Shaping an antibody Fv against a DUF5689 protein

Our target is a DUF5689 domain-containing protein from Cesiribacter andamanensis: MRLLYILLLFVGLACEENAMELPPLQATGQLQPLEASYFMYGTHVLNGENGELLYALQSTSLNLDTYIGKSVRISGTRISGYPVEGGPVYLEVTQVEMLNR

Our starting binder is an antibody Fv: VH: QVQLKQSGPGLVQPSQSLSITCTVSGFSLTYYGVHWVRQSPGKGLEWLGVIWEDGTTDYNTPFTSRLSINKDNSKSQVFFKMNSLQSNDTAIYYCARFRFTKQRTEAYWGQGTLVTVSA VL: DILLTQSPVILSVSPGERVSFSCRASQSIDGNLHWYQQRTNGSPRLLIKYASTSMDGIPSRFSGSGSGTDFTLSINSVESEDIADYYCQQVLGFPFTFGAGTKLELK

In silico complex, binder last:
């Protein structure tokens, strides 16, 4: 009885976490450094073709400095607790594809 | 190796203009703005303004009528000009590159330019 | 503009003593405060970002605390190389503003 309870709880948690995760967000734009701004999160931004701010970015797996000034397609996940301070959606970037060929 | 190097010290007579050149290396002015801050005995550290990567400027309100910041991206140079100097404009003038977020905080300062306005 | 008031104007201490620098903001700036060290003839050096986080390469004897309007920089055992002026800067918004500074001297 005790072993079955622990086993069912363990299996249920794993399935719910995997089933409830959102797919990675993809977006295209110009990757630029984030300087002094009215919002205090991120290291870089993704700007649209008209220079409009789309996302605040960071990456724990990639060096985003290497993509400064490039047209890119990014893949990432939303960082919870954002936006705040009137800023943009905040992404953890896991992939960057350069678009100039 | 982000560096900002400023043109040397100046002696300026009252009512004349100040010009300082900030030459940058280790980053591109096409992606980064450059800020100007001065340090005077009377008012300490004062933020004067910024030229952004796209060439637009923001000036601190007391200086809007006499401050002009320009740049040449291809030469990696920022040009600071202030008109109508008086004795209380005697200060050390700095150019700087700031990035201020919790995830990336950087403050790189030039060596400073001592400007003395003769009495 | 957000006014930053630093106190005291001068701190005189012996080597090995603990010191604290005060910075008070005229309105809440949450944690949007930086601390700088400036040695004689030097440019400002960023020590502490966002009230409490040390910059890379800053000795562990330096620490920052506070939020809202009241902020403290501390050195838990002063060394001779710490003789300098210390400034706070608010980075909540433009124009950036600075405190008038506190001079640390040994005596």
């Amino acid at each position: 009885m005790r072993l079955l309870y622990i086993l069912l709880l363990f299996v249920g948690l794993a399935c719910e976490e995997n089933a409830m995760e959102l797919p990675p967000l993809q977006a295209t734009g110009q990757l630029q450094p984030l300087e002094a701004s009215y919002f205090m999160y991120g290291t870089h931004v993704l700007n649209g073709e008209n220079g409009e701010l789309l996302y605040a970015l960071q990456s724990t797996s990639l060096n985003l400095d290497t993509y400064i000034g490039k047209s890119v397609r990014i893949s990432g996940t939303r960082i919870s607790g954002y936006p705040v301070e009137g800023g943009p959606v905040y992404l953890e970037v896991t992939q960057v594809e350069m678009l100039n060929r | 190796q982000v560096q900002l190097k400023q043109s040397g010290p100046g002696l300026v007579q009252p009512s004349q203009s100040l010009s300082i050149t900030c030459t940058v290396s280790g980053f591109s002015l096409t992606y980064y703005g450059v800020h100007w801050v001065r340090q005077s005995p009377g008012k300490g550290l004062e933020w004067l303004g910024v030229i952004w990567e796209d060439g637009t400027t923001d000036y601190n309100t007391p200086f809007t009528s006499r401050l002009s910041i320009n740049k040449d991206n291809s030469k990696s140079q920022v040009f600071f000009k202030m008109n109508s100097l008086q004795s209380n404009d005697t200060a050390i003038y700095y150019c700087a590159r700031f990035r201020f977020t919790k995830q990336r905080t950087e403050a790189y300062w030039g060596q400073g330019t001592l400007v003395t306005v003769s009495a | 503009d957000i006014l930053l008031t630093q106190s005291p104007v001068i701190l005189s201490v012996s080597p090995g003593e603990r010191v604290s620098f005060s910075c008070r903001a005229s309105q809440s700036i949450d944690g949007n405060l930086h601390w700088y060290q400036q040695r004689t003839n030097g440019s400002p050096r960023l020590l502490i970002k966002y009230a409490s986080t040390s910059m890379d390469g800053i000795p562990s004897r330096f620490s920052g605390s506070g939020s809202g309007t009241d902020f403290t920089l501390s050195i838990n055992s002063v060394e001779s190389e710490d003789i300098a002026d210390y400034y706070c800067q608010q980075v909540l918004g433009f124009p950036f503003t600075f405190g008038a500074g506190t001079k640390l001297e040994l005596k």

The site centres on the target stretch from P33 to T43, mostly loop, with D65, I68 and G69 alongside. I call binder residues heavy or light, numbered sequentially along each chain rather than by an antibody scheme. Every structure and binding effect here is computed, not measured.

We begin with heavy T101N. The threonine, in CDR-H3, rests against target L34, M40 and Y41 and hydrogen bonds to the G42 backbone. With this edit, the binder is predicted to hold the target far less firmly. No reliable pose emerges, but asparagine may be too long for this spot. The start remains the running best.

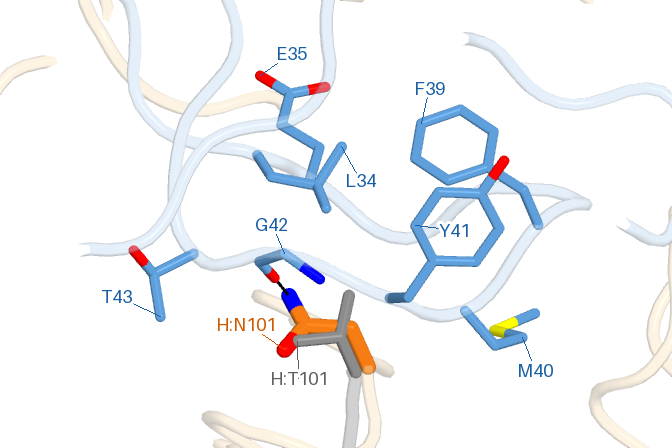
Heavy T101N, with the old side chain gray, the new one orange, and target residues including L34, M40, Y41 and G42 blue. The close-ups each come from a single predicted structure, whose polar contacts are dashed; the discussion ignores those that don't recur across predictions.

Next is heavy R104K. The arginine touches target T43 and forms a salt bridge with D65. Against the running best, the edit lowers predicted affinity. Lysine keeps the T43 contact but loses the bridge, which suggests that positive charge needs the right reach and geometry.

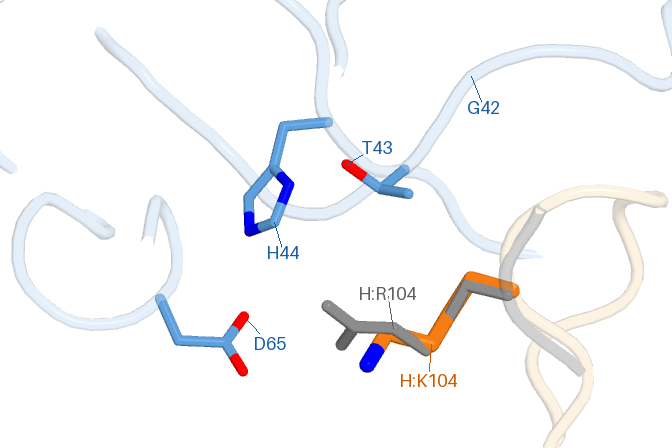
Heavy R104K beside target T43 and D65.

Heavy Y31E replaces a CDR-H1 tyrosine lying against target P33, I68 and G69. Adding it should make binding much weaker. The mutant's placement is uncertain, though a carboxylate is plausibly a poor cover for this nonpolar patch.

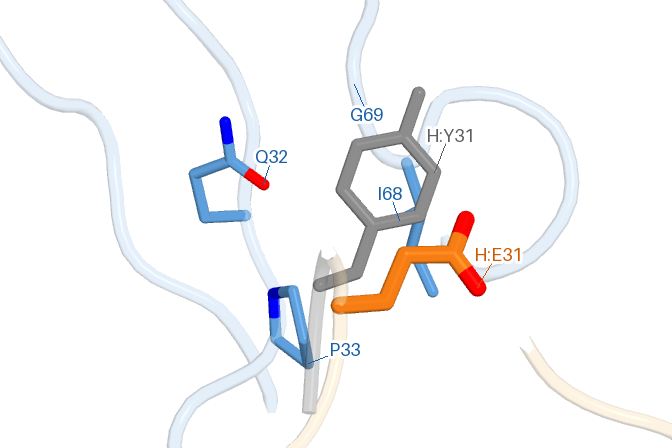
Heavy Y31E, laid onto the earlier pose, with target P33, I68 and G69.

Heavy F98V changes a residue that only grazes target E35 and A36. This mutant's modelled binding is far weaker than that of the running best, and it finds no dependable pose. Such light contact doesn't explain the loss; perhaps the ring supports CDR-H3.

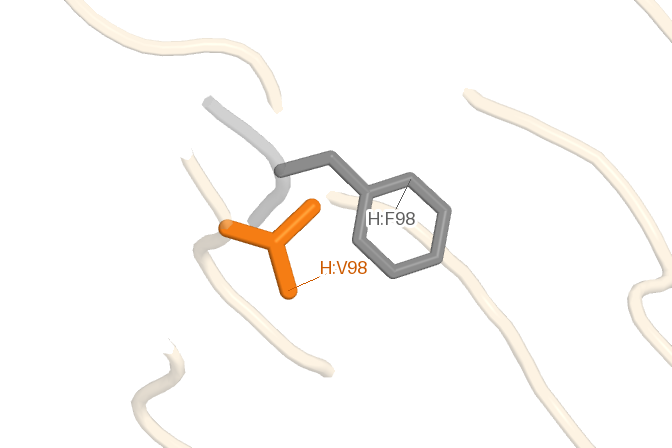
Heavy F98V, with no target residue near enough to draw.

Now take heavy T57I, at a CDR-H2 position with no lasting target contact. The thing to know is that it greatly weakens the predicted interaction. There is no trustworthy pose, and the contacts offer no explanation.

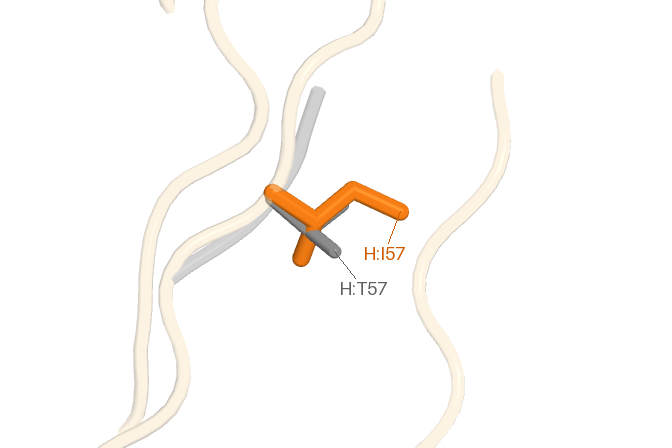
Heavy T57I, laid onto the earlier pose, with no target residue near enough to draw.

Heavy F100S removes a ring that leans on target A36. With serine, the binder is expected to hold the target much less firmly. The pose is unresolved, so we can only guess that the ring supplies nonpolar packing or shapes its loop.

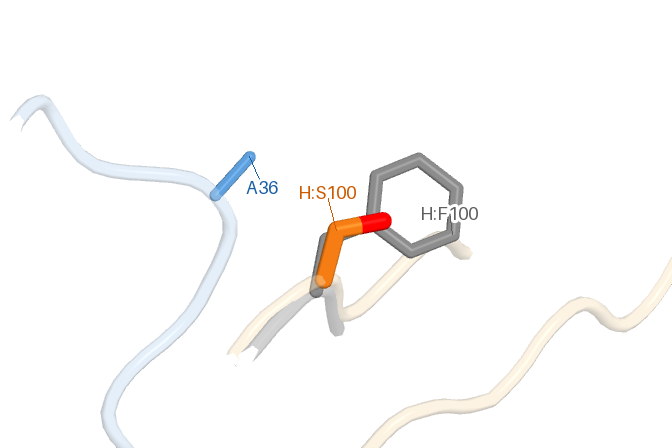
Heavy F100S, laid onto the earlier pose, near target A36.

Heavy E53R changes a CDR-H2 glutamate that sits close to another negative charge, target E35. With the running best as baseline, it raises predicted affinity. Arginine forms a salt bridge with E35, packs against it and Q32, and hydrogen bonds to the P33 backbone, while its own backbone also bonds to E35. Turning repulsion into attraction is the likely reason, although neighbouring contacts shift too. We carry this edit forward.

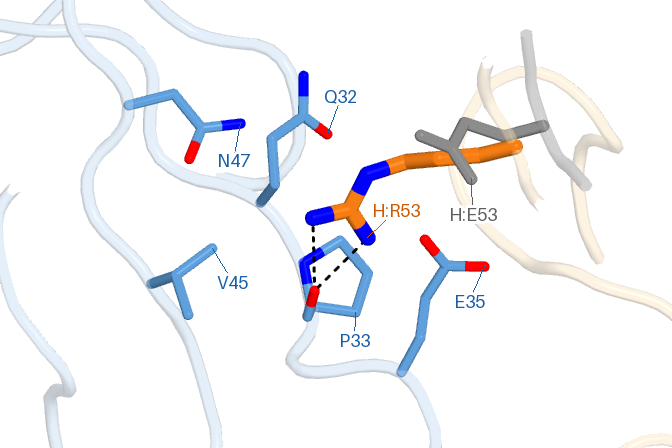
Heavy E53R with target Q32, P33 and E35.

On that background comes heavy T101D, at the threonine touching target L34, M40, Y41 and G42. This edit should make binding far weaker. Aspartate gives up those contacts and touches only T43, while heavy R99 and Q103 each lose a hydrogen bond to the target backbone. Like asparagine, it may fit poorly where a compact hydroxyl side chain sat.

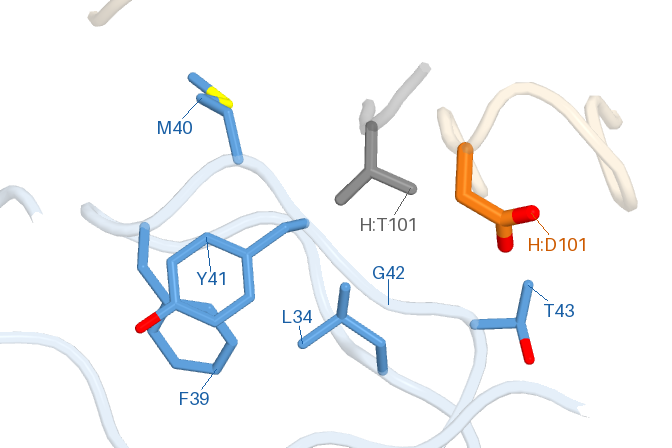
Heavy T101D among target L34, M40, Y41, G42 and T43.

Heavy T101S replaces the same threonine, with the same target partners. Here computed binding is stronger than that of the running best. Serine lets go of target L34 but keeps M40, Y41 and the bond to G42. Heavy K102 also recovers a backbone hydrogen bond to target M40 that disappeared with E53R. Keeping the hydroxyl while shedding a methyl may let the loop settle better. This edit joins the running best.

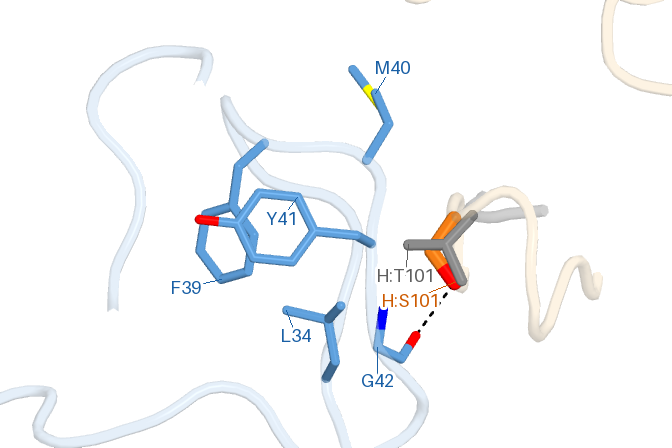
Heavy T101S among target L34, M40, Y41 and G42.

Light N32I alters a CDR-L1 asparagine that just brushes target M40. What matters is that it strengthens the modelled interaction. Isoleucine packs against the methionine, probably a better match for that greasy side chain. Elsewhere, heavy W52 gains contact with target A36 as heavy F100 loses it. We keep this edit too.

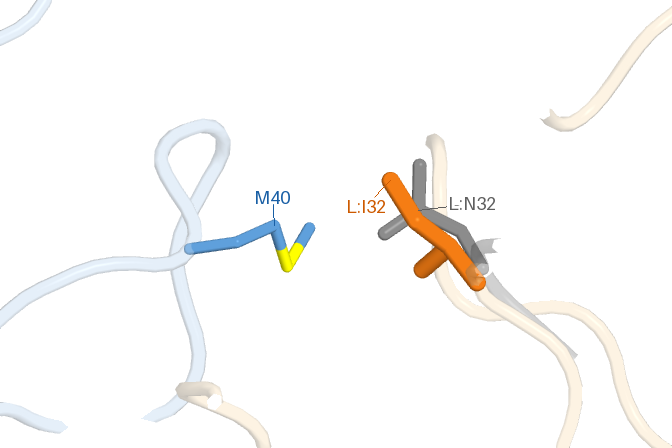
Light N32I beside target M40.

Heavy R104F revisits the arginine that meets target T43 and D65. With phenylalanine, the binder is predicted to grip less firmly. As with lysine, the T43 contact survives and the salt bridge goes, again pointing to the value of pairing with D65. Heavy Q103 also loses a hydrogen bond to target Y90.

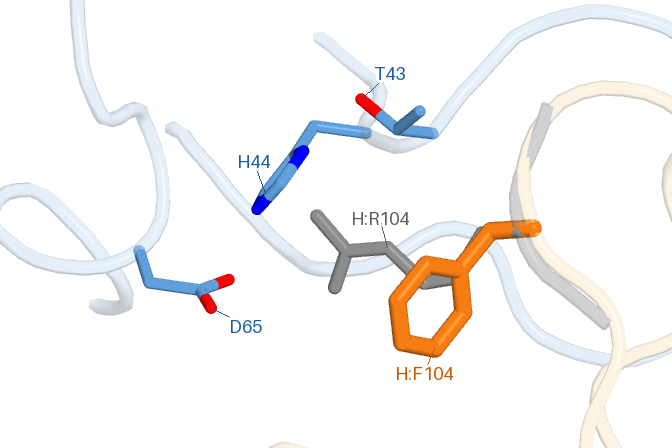
Heavy R104F with target T43, H44 and D65.

Heavy R99F replaces an arginine that hydrogen bonds to the backbone of target L34 and T43. Relative to the running best, it sharply lowers computed affinity. The ring touches both residues without bonding to them, while heavy S101 loses target M40 and light F96 loses target A36. Its rigid bulk may disturb the surrounding fit.

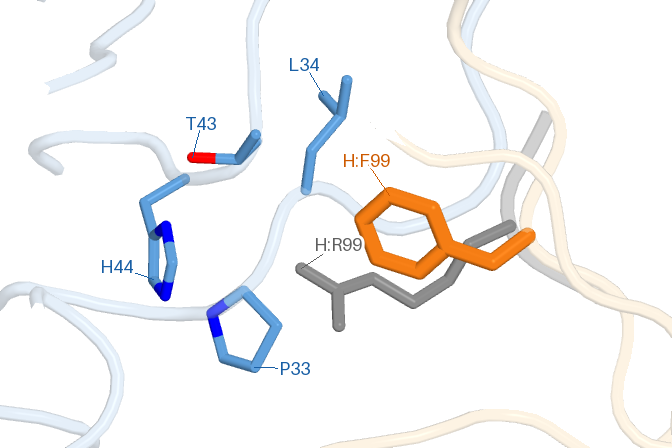
Heavy R99F with target L34 and T43.

Heavy R99L starts from those same backbone bonds. Adding it should make binding weaker. Leucine only skims target L34 and E35, and light Y50 slips off target M40. A purely nonpolar group seems ill suited beside this polar backbone.

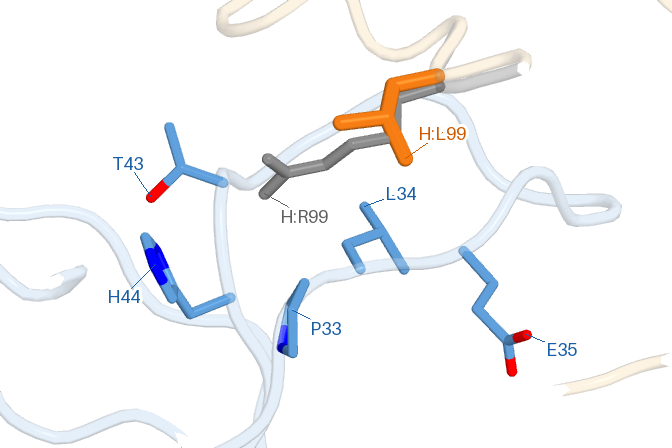
Heavy R99L with target L34, E35 and T43.

Heavy R53G removes the arginine engaging target Q32, P33 and E35. This mutant's predicted binding is far weaker than that of the running best. Glycine makes no persistent contact, suggesting that arginine contributes real attraction beyond relieving the original repulsion.

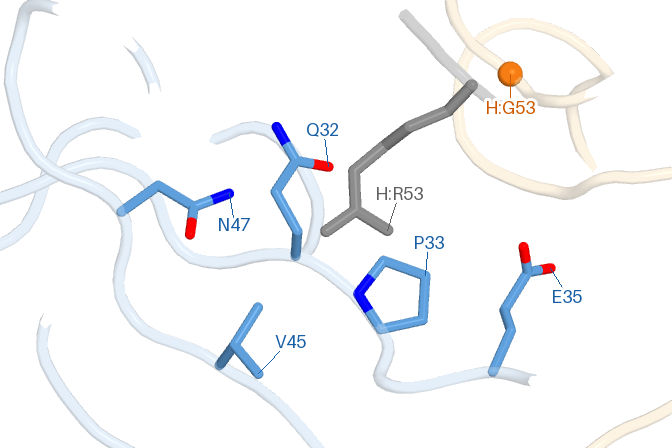
Heavy R53G with target Q32, P33 and E35.

Light Y50F takes the hydroxyl off a CDR-L2 tyrosine resting on target M40. The point here is that it leaves the predicted interaction essentially alone. Phenylalanine still meets M40, so the ring probably suffices. The running best keeps tyrosine.

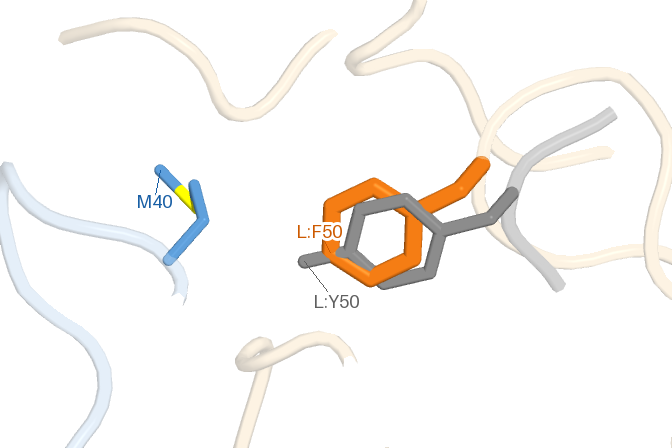
Light Y50F beside target M40.

Light L92V shortens a CDR-L3 leucine in marginal contact with target M40. With valine, the binder is expected to hold on about as firmly. It only brushes target Y38 and M40, so presumably little is gained or lost. Leucine stays.

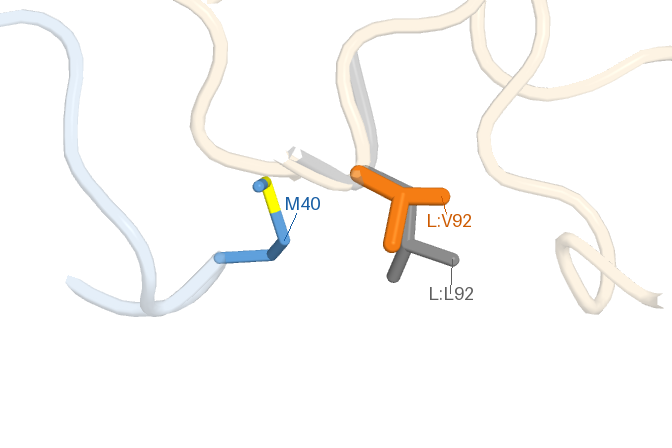
Light L92V near target M40.

Heavy R99T returns to the arginine bonded to the target backbone at L34 and T43. It keeps predicted affinity roughly at baseline and is not carried forward. Threonine loses both bonds and scarcely reaches L34, so lost bonds alone cannot explain the phenylalanine and leucine results. Their nonpolar bulk is the likelier problem.

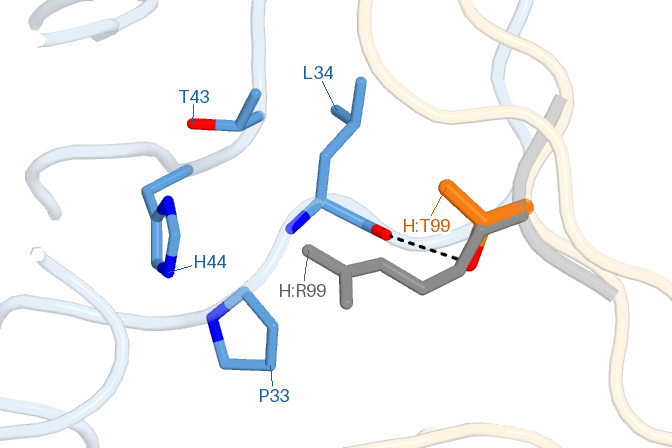
Heavy R99T with target L34 and T43.

The best design overall carries heavy E53R, heavy T101S and light N32I. It has a confidently modelled interface and is predicted to bind far better than the start: VH: QVQLKQSGPGLVQPSQSLSITCTVSGFSLTYYGVHWVRQSPGKGLEWLGVIWRDGTTDYNTPFTSRLSINKDNSKSQVFFKMNSLQSNDTAIYYCARFRFSKQRTEAYWGQGTLVTVSA VL: DILLTQSPVILSVSPGERVSFSCRASQSIDGILHWYQQRTNGSPRLLIKYASTSMDGIPSRFSGSGSGTDFTLSINSVESEDIADYYCQQVLGFPFTFGAGTKLELK

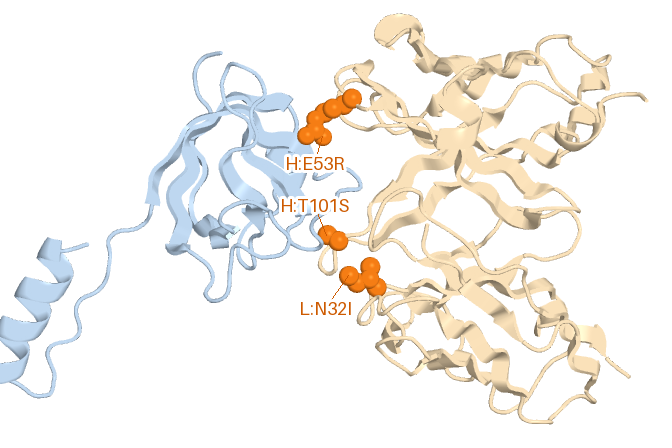
The final complex, with the target pale blue, the binder pale orange, and side chains that differ from the start as orange spheres.

So what does this target want? The predictions favor arginines facing its acidic residues, at heavy 53 for target E35 and heavy 104 for target D65. They favor a small hydroxyl side chain at heavy 101, preferably serine, bonded to the target G42 backbone. Around target M40 they favor nonpolar packing, with isoleucine at light 32 and either tyrosine or phenylalanine at light 50. Heavy Y31 covers the patch around target P33 and I68.

They argue against glutamate at heavy 31 or 53, glycine at heavy 53, asparagine or aspartate at heavy 101, and bulky nonpolar residues at heavy 99, where arginine or threonine serves. They also favor retaining heavy T57, F98 and F100, a reminder that a residue with little target contact is not necessarily free to change.